# Designing a minibinder against a YmaF family protein

The target is a YmaF family protein from Orenia metallireducens.

Target sequence: MGNYPDDGERPVRDRIYHLHRYRGTTSNEDRHDHNYEAVTGPPIYENNTHYHGYHSTTDVVERHRHSCQGRTGPAIPNLLGHTHILDGKTEFEDNHRHSYQSKTSNPIIKISNKD

Starting binder sequence: QSLNELVDRLFKIAKYLLKNRSEDPKIIREFLRVWVQAMKNSNPQDQNQLALLIIKIRQKKPSFLKEMKKVIKEASPEDAAILRIYYERLKLIQ

In silico complex, binder last:
Amino acid sequence: MGNYPDDGERPVRDRIYHLHRYRGTTSNEDRHDHNYEAVTGPPIYENNTHYHGYHSTTDVVERHRHSCQGRTGPAIPNLLGHTHILDGKTEFEDNHRHSYQSKTSNPIIKISNKD
Amino acid sequence: QSLNELVDRLFKIAKYLLKNRSEDPKIIREFLRVWVQAMKNSNPQDQNQLALLIIKIRQKKPSFLKEMKKVIKEASPEDAAILRIYYERLKLIQ
């Protein structure tokens, strides 16, 4: 196969990458929950798979909101590409936090506009 | 033709196909010919990205499989083998 990273060629990943949309509702804590919906960052390649960072805020409920940030689980293949699981806890805000779990969309392909 | 030149050409064709509603068979077949050369010259991580690209174009172009079958028929044995693997996968997409 040859030495791909050192060949002096720009890899496909510099020109095409993907993101994922995610959405869900947090656990019910302190008598309320929050909705979230956002898009992940680009792929992080590790361990013969990849992950995505994410950082977003929930909607405002009971006069506050929380941050959701972290890293997805590894890619889960399917016919249209793959998905990832988000499984985490919000940042602490207003004396509590929530847990969340959701599965991303399939990939949203981005093509670089540079020459 | 270098890998950078192949990728530049591929992305221009892909952007055109994704932007326009027409299903020009010559342009679809040209995409497939460049795509298979890009696959042959890419590491596995880049091949995964190219796979996502062909899936997306297949979803947008109802005649894609018809044109792909024509390209397979005329391709070298090596190129046809690669295209046939993806043809079978793409057939499963509704």
């Amino acid at each position: 196969m040859g030495n791909y990273p050192d060949d002096g060629e720009r890899p496909v990943r510099d020109r095409i990458y993907h993101l994922h949309r995610y959405r869900g509702t947090t656990s019910n804590e302190d008598r309320h929950d929050h909705n979230y919906e956002a898009v992940t960052g680009p792929p992080i390649y590790e361990n013969n798979t990849h992950y995505h960072g994410y950082h977003s805020t929930t909607d405002v409920v009971e006069r506050h909101r929380h941050s959701c940030q972290g890293r997805t689980g590894p890619a889960i293949p399917n016919l249209l590409g793959h998905t990832h699981i988000l499984d985490g806890k919000t940042e602490f805000e207003d004396n509590h936090r929530h847990s969340y779990q959701s599965k991303t969309s399939n990939p949203i392909i981005k093509i670089s506009n540079k020459d | 033709q270098s890998l950078n030149e192949l990728v530049d050409r591929l992305f221009k064709i892909a952007k055109y196909l994704l932007k326009n509603r027409s299903e020009d068979p010559k342009i679809i077949r040209e995409f497939l010919r460049v795509w298979v050369q890009a696959m042959k010259n890419s590491n596995p991580q880049d091949q995964n990205q190219l796979a996502l690209l062909i899936i997306k174009i297949r979803q947008k172009k109802p005649s894609f499989l018809k044109e792909m079958k024509k390209v397979i028929k005329e391709a070298s044995p090596e190129d046809a083998a690669i295209l046939r693997i993806y043809y079978e996968r793409l057939k499963l997409i509704q």

All structures and outcomes described here come from computation, and none is an experimental measurement.

## Step 1: Position 46

Q: What does p.Asp46Asn, in the binder's third helix, do to the starting design?

A: The variant ranks lower, so the starting design remains the running best. Asp46 lies against the target loop Pro11–Arg13, hydrogen-bonds to the backbone of Val12 and Arg13, and forms a salt bridge with Arg13. With asparagine, the binder has no reliable predicted placement. The two side chains are similar in size, which suggests that the negative charge matters.

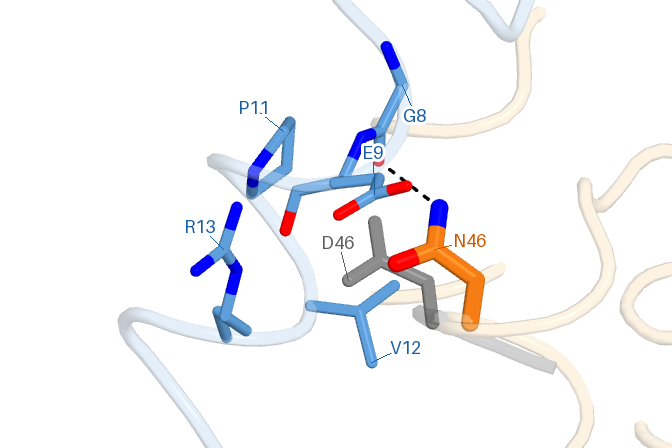
The p.Asp46Asn swap near target Pro11, Val12 and Arg13, with the old side chain gray, the new one orange and target residues blue. Only one of the repeated predictions is pictured each time, with dashes for its possible hydrogen bonds; the discussion ignores those that don't recur across predictions.

## Step 2: Position 56

Q: How does the charge reversal p.Lys56Glu fare further along helix 3?

A: The modelled interface improves greatly, and this becomes the running best. Lys56 only grazes target Ile109, a strand residue, whereas Glu56 rests against it. Binder Lys15 meanwhile loses its hydrogen bond to target Asn113. The shorter side chain may fit better, but these contacts hardly account for so large a gain.

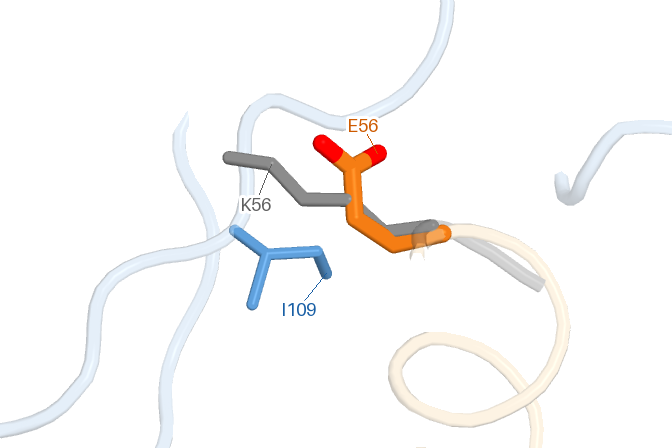
The p.Lys56Glu swap beside target Ile109.

## Step 3: Position 53

Q: What happens with p.Leu53Gln, also in helix 3?

A: It is a far poorer predicted binder and is dropped. Leu53 sits against target Ile16, pairing hydrophobic side chains on a strand. The glutamine variant cannot be placed with any certainty. A polar amide is costly to bury without hydrogen-bond partners, which probably makes it a poor match for this patch.

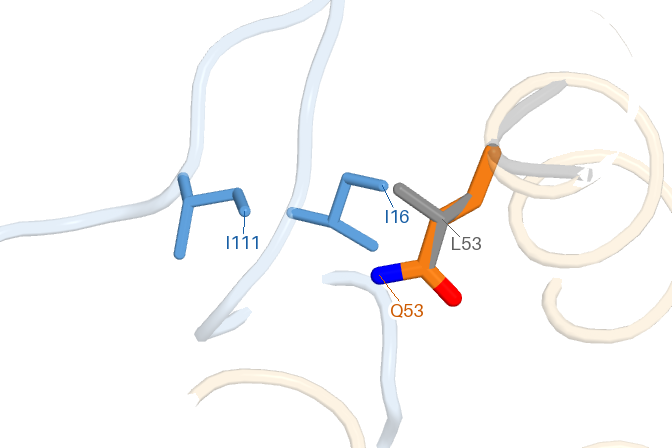
The p.Leu53Gln variant laid onto the earlier design's pose, with target Ile16 and Ile111.

## Step 4: Position 93

Q: How does p.Ile93Leu, in the binder's C-terminal loop, compare with the running best?

A: It ranks far lower and is discarded. Ile93 touches both Leu79 and Leu80 in a target loop, while leucine reaches only Leu80. Binder Arg89 also loses its hydrogen bonds to the backbone of target Asn78 and Leu79. The two isomers differ in where they branch, so shape appears to count here as well as hydrophobicity.

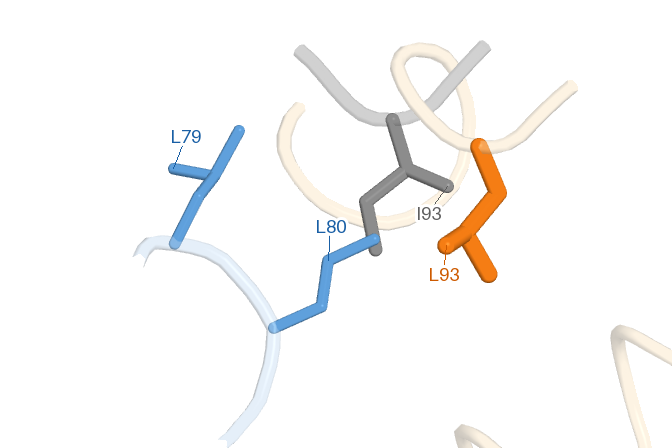
The p.Ile93Leu swap with target Leu79 and Leu80.

## Step 5: Position 8

Q: What is the effect of p.Asp8Ser in the binder's first helix?

A: The swap is computed to be unfavorable, and Asp8 stays. Aspartate forms a salt bridge with Arg15 in a target loop, which the short, neutral serine scarcely reaches. Serine may offer too little in exchange, although this alone does not establish that a charge is required.

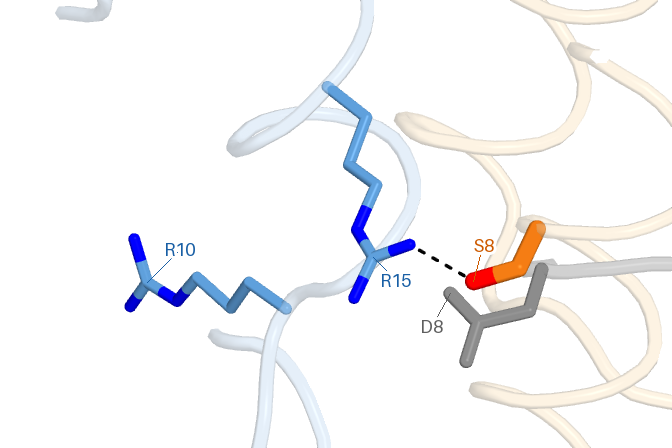
The p.Asp8Ser swap with target Arg10 and Arg15.

## Step 6: Position 55

Q: How does helix 3 respond to p.Ile55Trp?

A: The variant underperforms badly in silico and is set aside. Ile55 makes a hydrophobic contact with target Leu80, and with tryptophan the prediction settles on no dependable arrangement of the complex. The large, rigid indole may be too bulky for the space beside that loop.

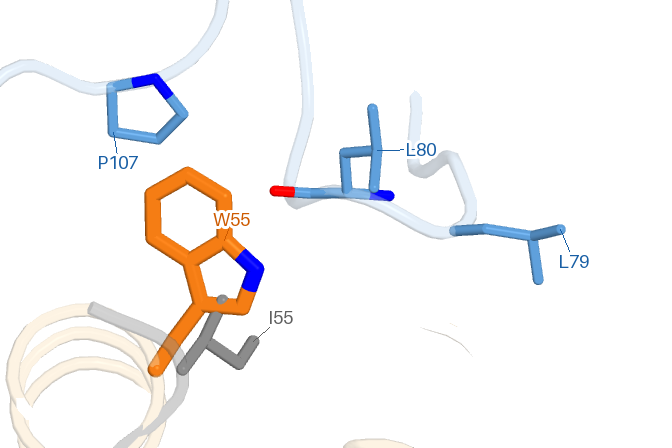
The p.Ile55Trp swap with target Leu79, Leu80 and Pro107.

## Step 7: Position 52

Q: What follows from p.Leu52Met in helix 3?

A: The modelled interface deteriorates sharply, so Leu52 is kept. Leucine and methionine both touch target His18, Pro107 and Ile109, and binder Gln49 even gains a contact with target Val12. The contacts leave the drop unexplained. Possibly a flexible, unbranched chain fills the site less snugly than a branched one.

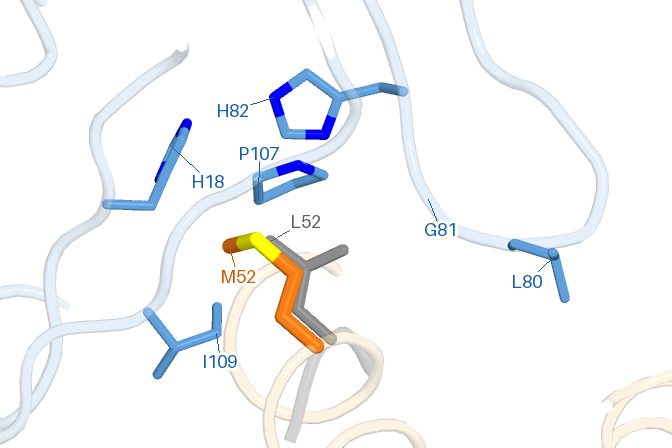
The p.Leu52Met swap among target His18, His82, Pro107 and Ile109.

## Step 8: Position 52

Q: How does p.Leu52Arg fare at the same site?

A: It ranks far below the running best and is not retained. Leucine's contacts with target His18, Pro107 and Ile109 give way to a complex too uncertain to interpret. Arginine is long and charged, and probably suits this largely nonpolar site poorly. Like methionine, it lacks leucine's compact shape.

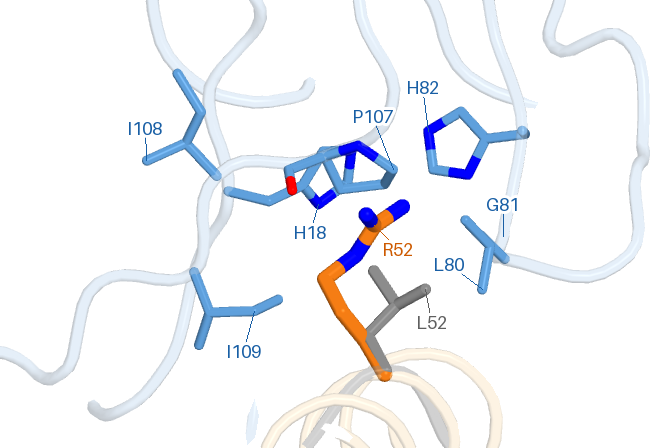
The p.Leu52Arg variant laid onto the earlier design's pose, with target His18, His82, Pro107 and Ile109.

## Step 9: Position 55

Q: What does p.Ile55Val, which removes one carbon in helix 3, achieve?

A: The result is a poorer predicted binder, and Ile55 stays. Valine still touches target Leu80, as isoleucine does, but binder Arg89 no longer hydrogen-bonds to the backbone of target Asn78 and Leu79. Together with the tryptophan result, this suggests that side-chain size here helps set how the binder meets that loop.

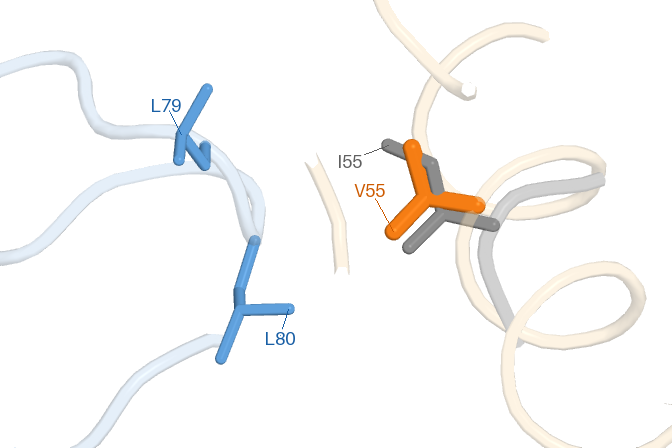
The p.Ile55Val swap with target Leu79 and Leu80.

## Step 10: Position 15

Q: What comes of p.Lys15Val in helix 1?

A: The ranking is essentially unchanged, and the running best keeps Lys15. Both side chains lie against target Ile111. Lysine has a hydrocarbon stem beneath its charged tip, and valine can plausibly supply a similar nonpolar surface, so the charge seems dispensable.

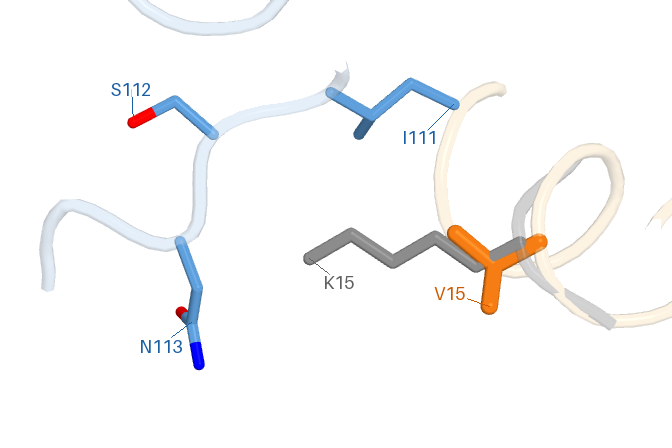
The p.Lys15Val swap with target Ile111, Ser112 and Asn113.

## Step 11: Position 8

Q: How does p.Asp8Leu in helix 1 compare?

A: It underperforms in silico and is left behind. Leucine lies along target Arg15 but cannot form aspartate's salt bridge. Binder Lys15 regains its hydrogen bond to target Asn113, without rescuing the design. In this setting, nonpolar contact from leucine apparently does not repay the lost charge pair.

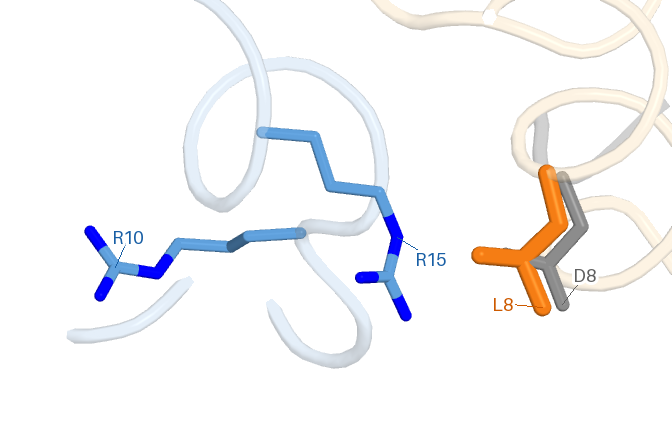
The p.Asp8Leu swap with target Arg10 and Arg15.

## Step 12: Position 52

Q: What happens when helix 3 carries p.Leu52Ile?

A: The variant ranks about level with the running best, so Leu52 remains. Isoleucine keeps the contacts with target His18, Pro107 and Ile109 and adds His82. Binder Asn48 gains a hydrogen bond to target Tyr45, and binder Gln49 meets target Tyr17. However, binder Phe11 leaves target Ile16, and binder Arg89 loses its bond to the target's Leu79 backbone. These shifts may cancel. Taken together, the swaps at 52 point to a preference for compact, branched hydrophobes.

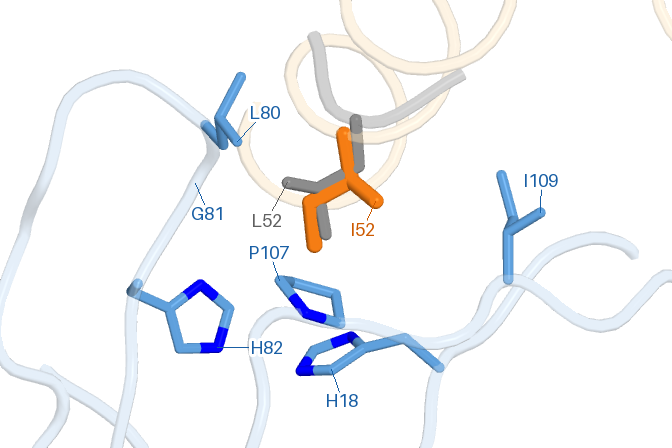
The p.Leu52Ile swap among target His18, His82, Pro107 and Ile109.

## Step 13: Position 49

Q: What does p.Gln49Phe do in helix 3?

A: It is computed to be strongly unfavorable and is dropped. In the running best, Gln49 hydrogen-bonds to the backbone of target Ile16. Phenylalanine touches target Val12, Arg13 and Ile16 but cannot make that bond. Binder Leu52 also loses target His18, and binder Arg89 loses its bond to the target's Asn78 backbone. The ring probably covers polar groups without satisfying them, while disturbing the fit elsewhere.

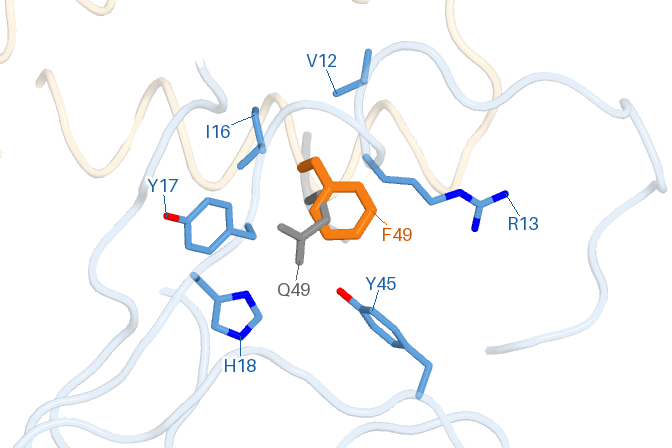
The p.Gln49Phe swap with target Val12, Arg13, Ile16 and His18.

## Step 14: Position 55

Q: What is the outcome of p.Ile55Phe in helix 3?

A: The modelled interface deteriorates markedly, and isoleucine is retained. Phenylalanine keeps the contact with target Leu80, but binder Ile93 loses target Leu79, and binder Arg89 loses its bonds to the target's Asn78 and Leu79 backbone. The return of the bond from binder Lys15 to target Asn113 does not compensate. The site seems to have a narrow size range, with aromatic rings costing more than the smaller valine.

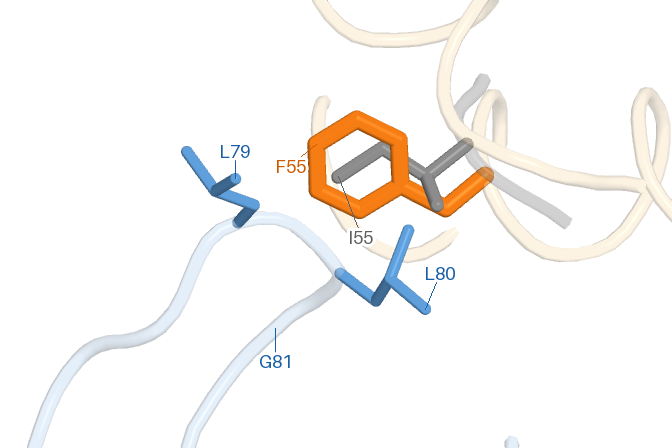
The p.Ile55Phe swap with target Leu79, Leu80 and Gly81.

## Step 15: Position 49

Q: How does the design respond to p.Gln49Trp in helix 3?

A: This is a much poorer predicted binder and goes no further. Glutamine reaches the target's Ile16 backbone with a hydrogen bond, whereas the tryptophan variant yields no trustworthy binding geometry. As with phenylalanine, a bulky ring seems ill suited to a spot that takes a slender polar side chain.

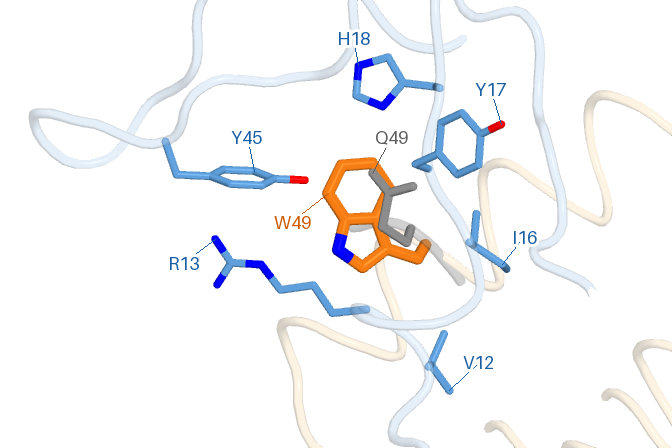
The p.Gln49Trp swap with target Arg13, Ile16, Tyr17 and His18.

## Step 16: Position 49

Q: What is the effect of p.Gln49Glu at the same site?

A: It outperforms the running best in silico and takes its place, with Glu56 carried along. Instead of bonding to the target's Ile16 backbone, Glu49 hydrogen-bonds to the His18 backbone and the His18 and Tyr45 side chains, and touches target Arg13 and Tyr17. Nearby, binder Asn48 and the backbone of binder Gln45 gain hydrogen bonds to target Tyr45, and binder Asp46 gains packing against target Arg13. A carboxylate accepts hydrogen bonds well while keeping glutamine's size, which probably suits this cluster of donors.

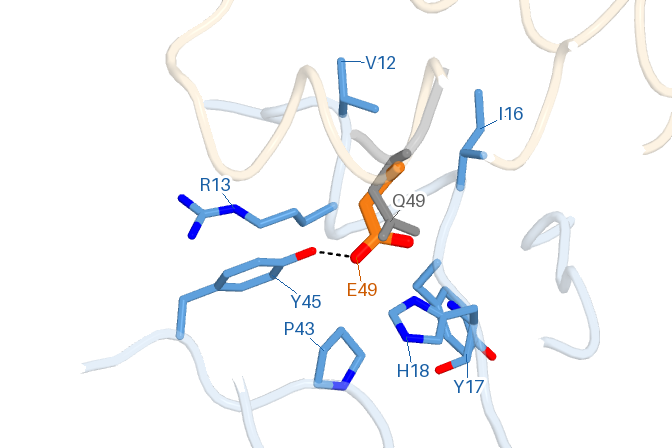
The p.Gln49Glu swap with target Arg13, Tyr17, His18 and Tyr45.

## Step 17: Position 11

Q: How does p.Phe11Val in helix 1 fare?

A: The design ranks higher and becomes the running best, now holding Val11, Glu49 and Glu56. Phenylalanine touches target Arg15, Ile111 and Ser112. Valine keeps Arg15 and Ile111 and trades Ser112 for the hydrophobic Ile16, while binder Asn43 gains a contact with target Tyr4. The smaller side chain may let the helix settle more comfortably against the target's isoleucines.

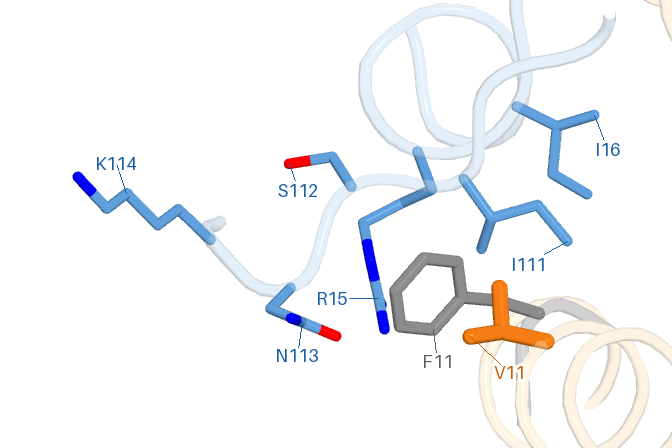
The p.Phe11Val swap with target Arg15, Ile16, Ile111 and Ser112.

## Step 18: Position 8

Q: What does p.Asp8Val do in helix 1?

A: It makes little difference in silico, and Asp8 is kept. The salt bridge to target Arg15 disappears, with valine only brushing target Arg15 and Asp115. However, binder Asn4 gains a hydrogen bond to that arginine, and binder Glu49 now touches target Ile16. These gains may offset the loss, so the salt bridge looks useful but replaceable. Serine and leucine belong to an earlier background, which limits the comparison.

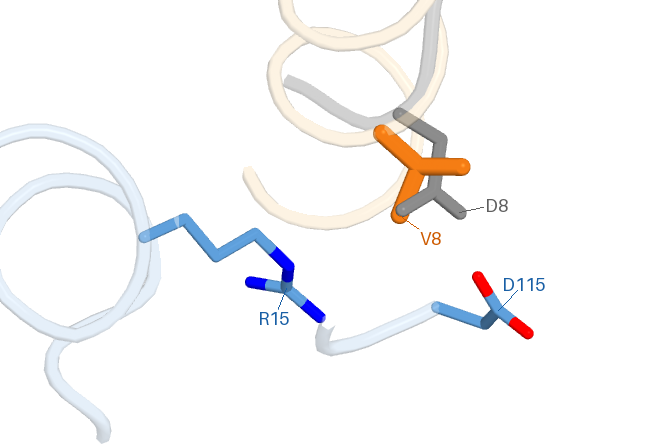
The p.Asp8Val swap with target Arg15 and Asp115.

## Step 19: Position 45

Q: What follows from p.Gln45Asp near the start of helix 3?

A: The ranking stays about the same, and Gln45 remains. Both residues lie against target Arg13 and Tyr45 and make a backbone hydrogen bond to Tyr45. Aspartate adds a salt bridge with Arg13. Binder Asp46 already pairs with that arginine, which may be why another acid brings no clear benefit.

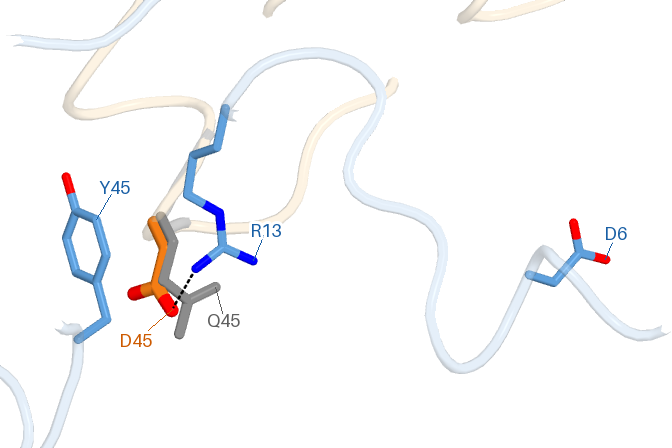
The p.Gln45Asp swap with target Asp6, Arg13 and Tyr45.

## The final design

The overall best is p.Phe11Val + p.Gln49Glu + p.Lys56Glu. It ranks far higher than the starting design, and its interface is predicted with confidence.

Final binder sequence: QSLNELVDRLVKIAKYLLKNRSEDPKIIREFLRVWVQAMKNSNPQDQNELALLIIEIRQKKPSFLKEMKKVIKEASPEDAAILRIYYERLKLIQ

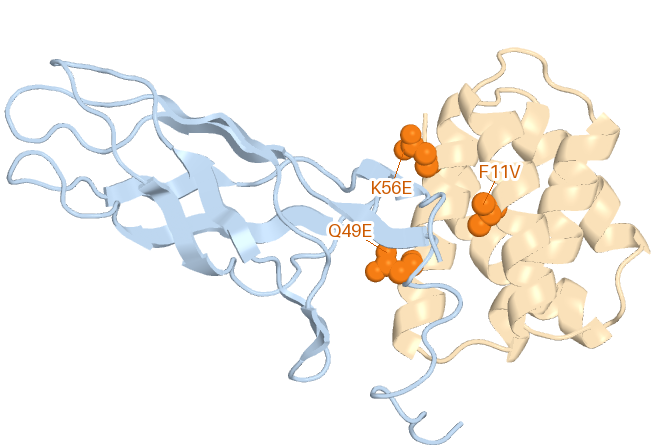
The whole final complex, with the target pale blue, the binder pale orange and the side chains that differ from the start as orange spheres.

## What this target wants from a binder

The predictions favor an interface carried mainly by helix 3, with acids facing the target's polar groups. Binder Asp46 pairs with target Arg13, and binder Glu49 accepts hydrogen bonds from target His18 and Tyr45. Glutamate is also strongly preferred to lysine at binder position 56, beside target Ile109, though the reason is unclear.

The nonpolar sites favor branched aliphatic side chains of the proper size. These are leucine or isoleucine at binder position 52 against target His18 and Pro107, Leu53 against target Ile16, Ile55 against target Leu80, and Ile93 against target Leu79 and Leu80. On helix 1, Val11 suits target Ile16 and Ile111 better than phenylalanine. Binder positions 15 and 45 tolerate the alternatives tried, and position 8 takes aspartate or, in the final background, valine.

The predictions disfavor aromatic rings at binder positions 49 and 55, methionine or arginine at 52, glutamine at 53, and removing the charge at 46. Even conservative swaps can be costly where the binder meets the target's Leu79–Leu80 loop, as valine at 55 and leucine at 93 show.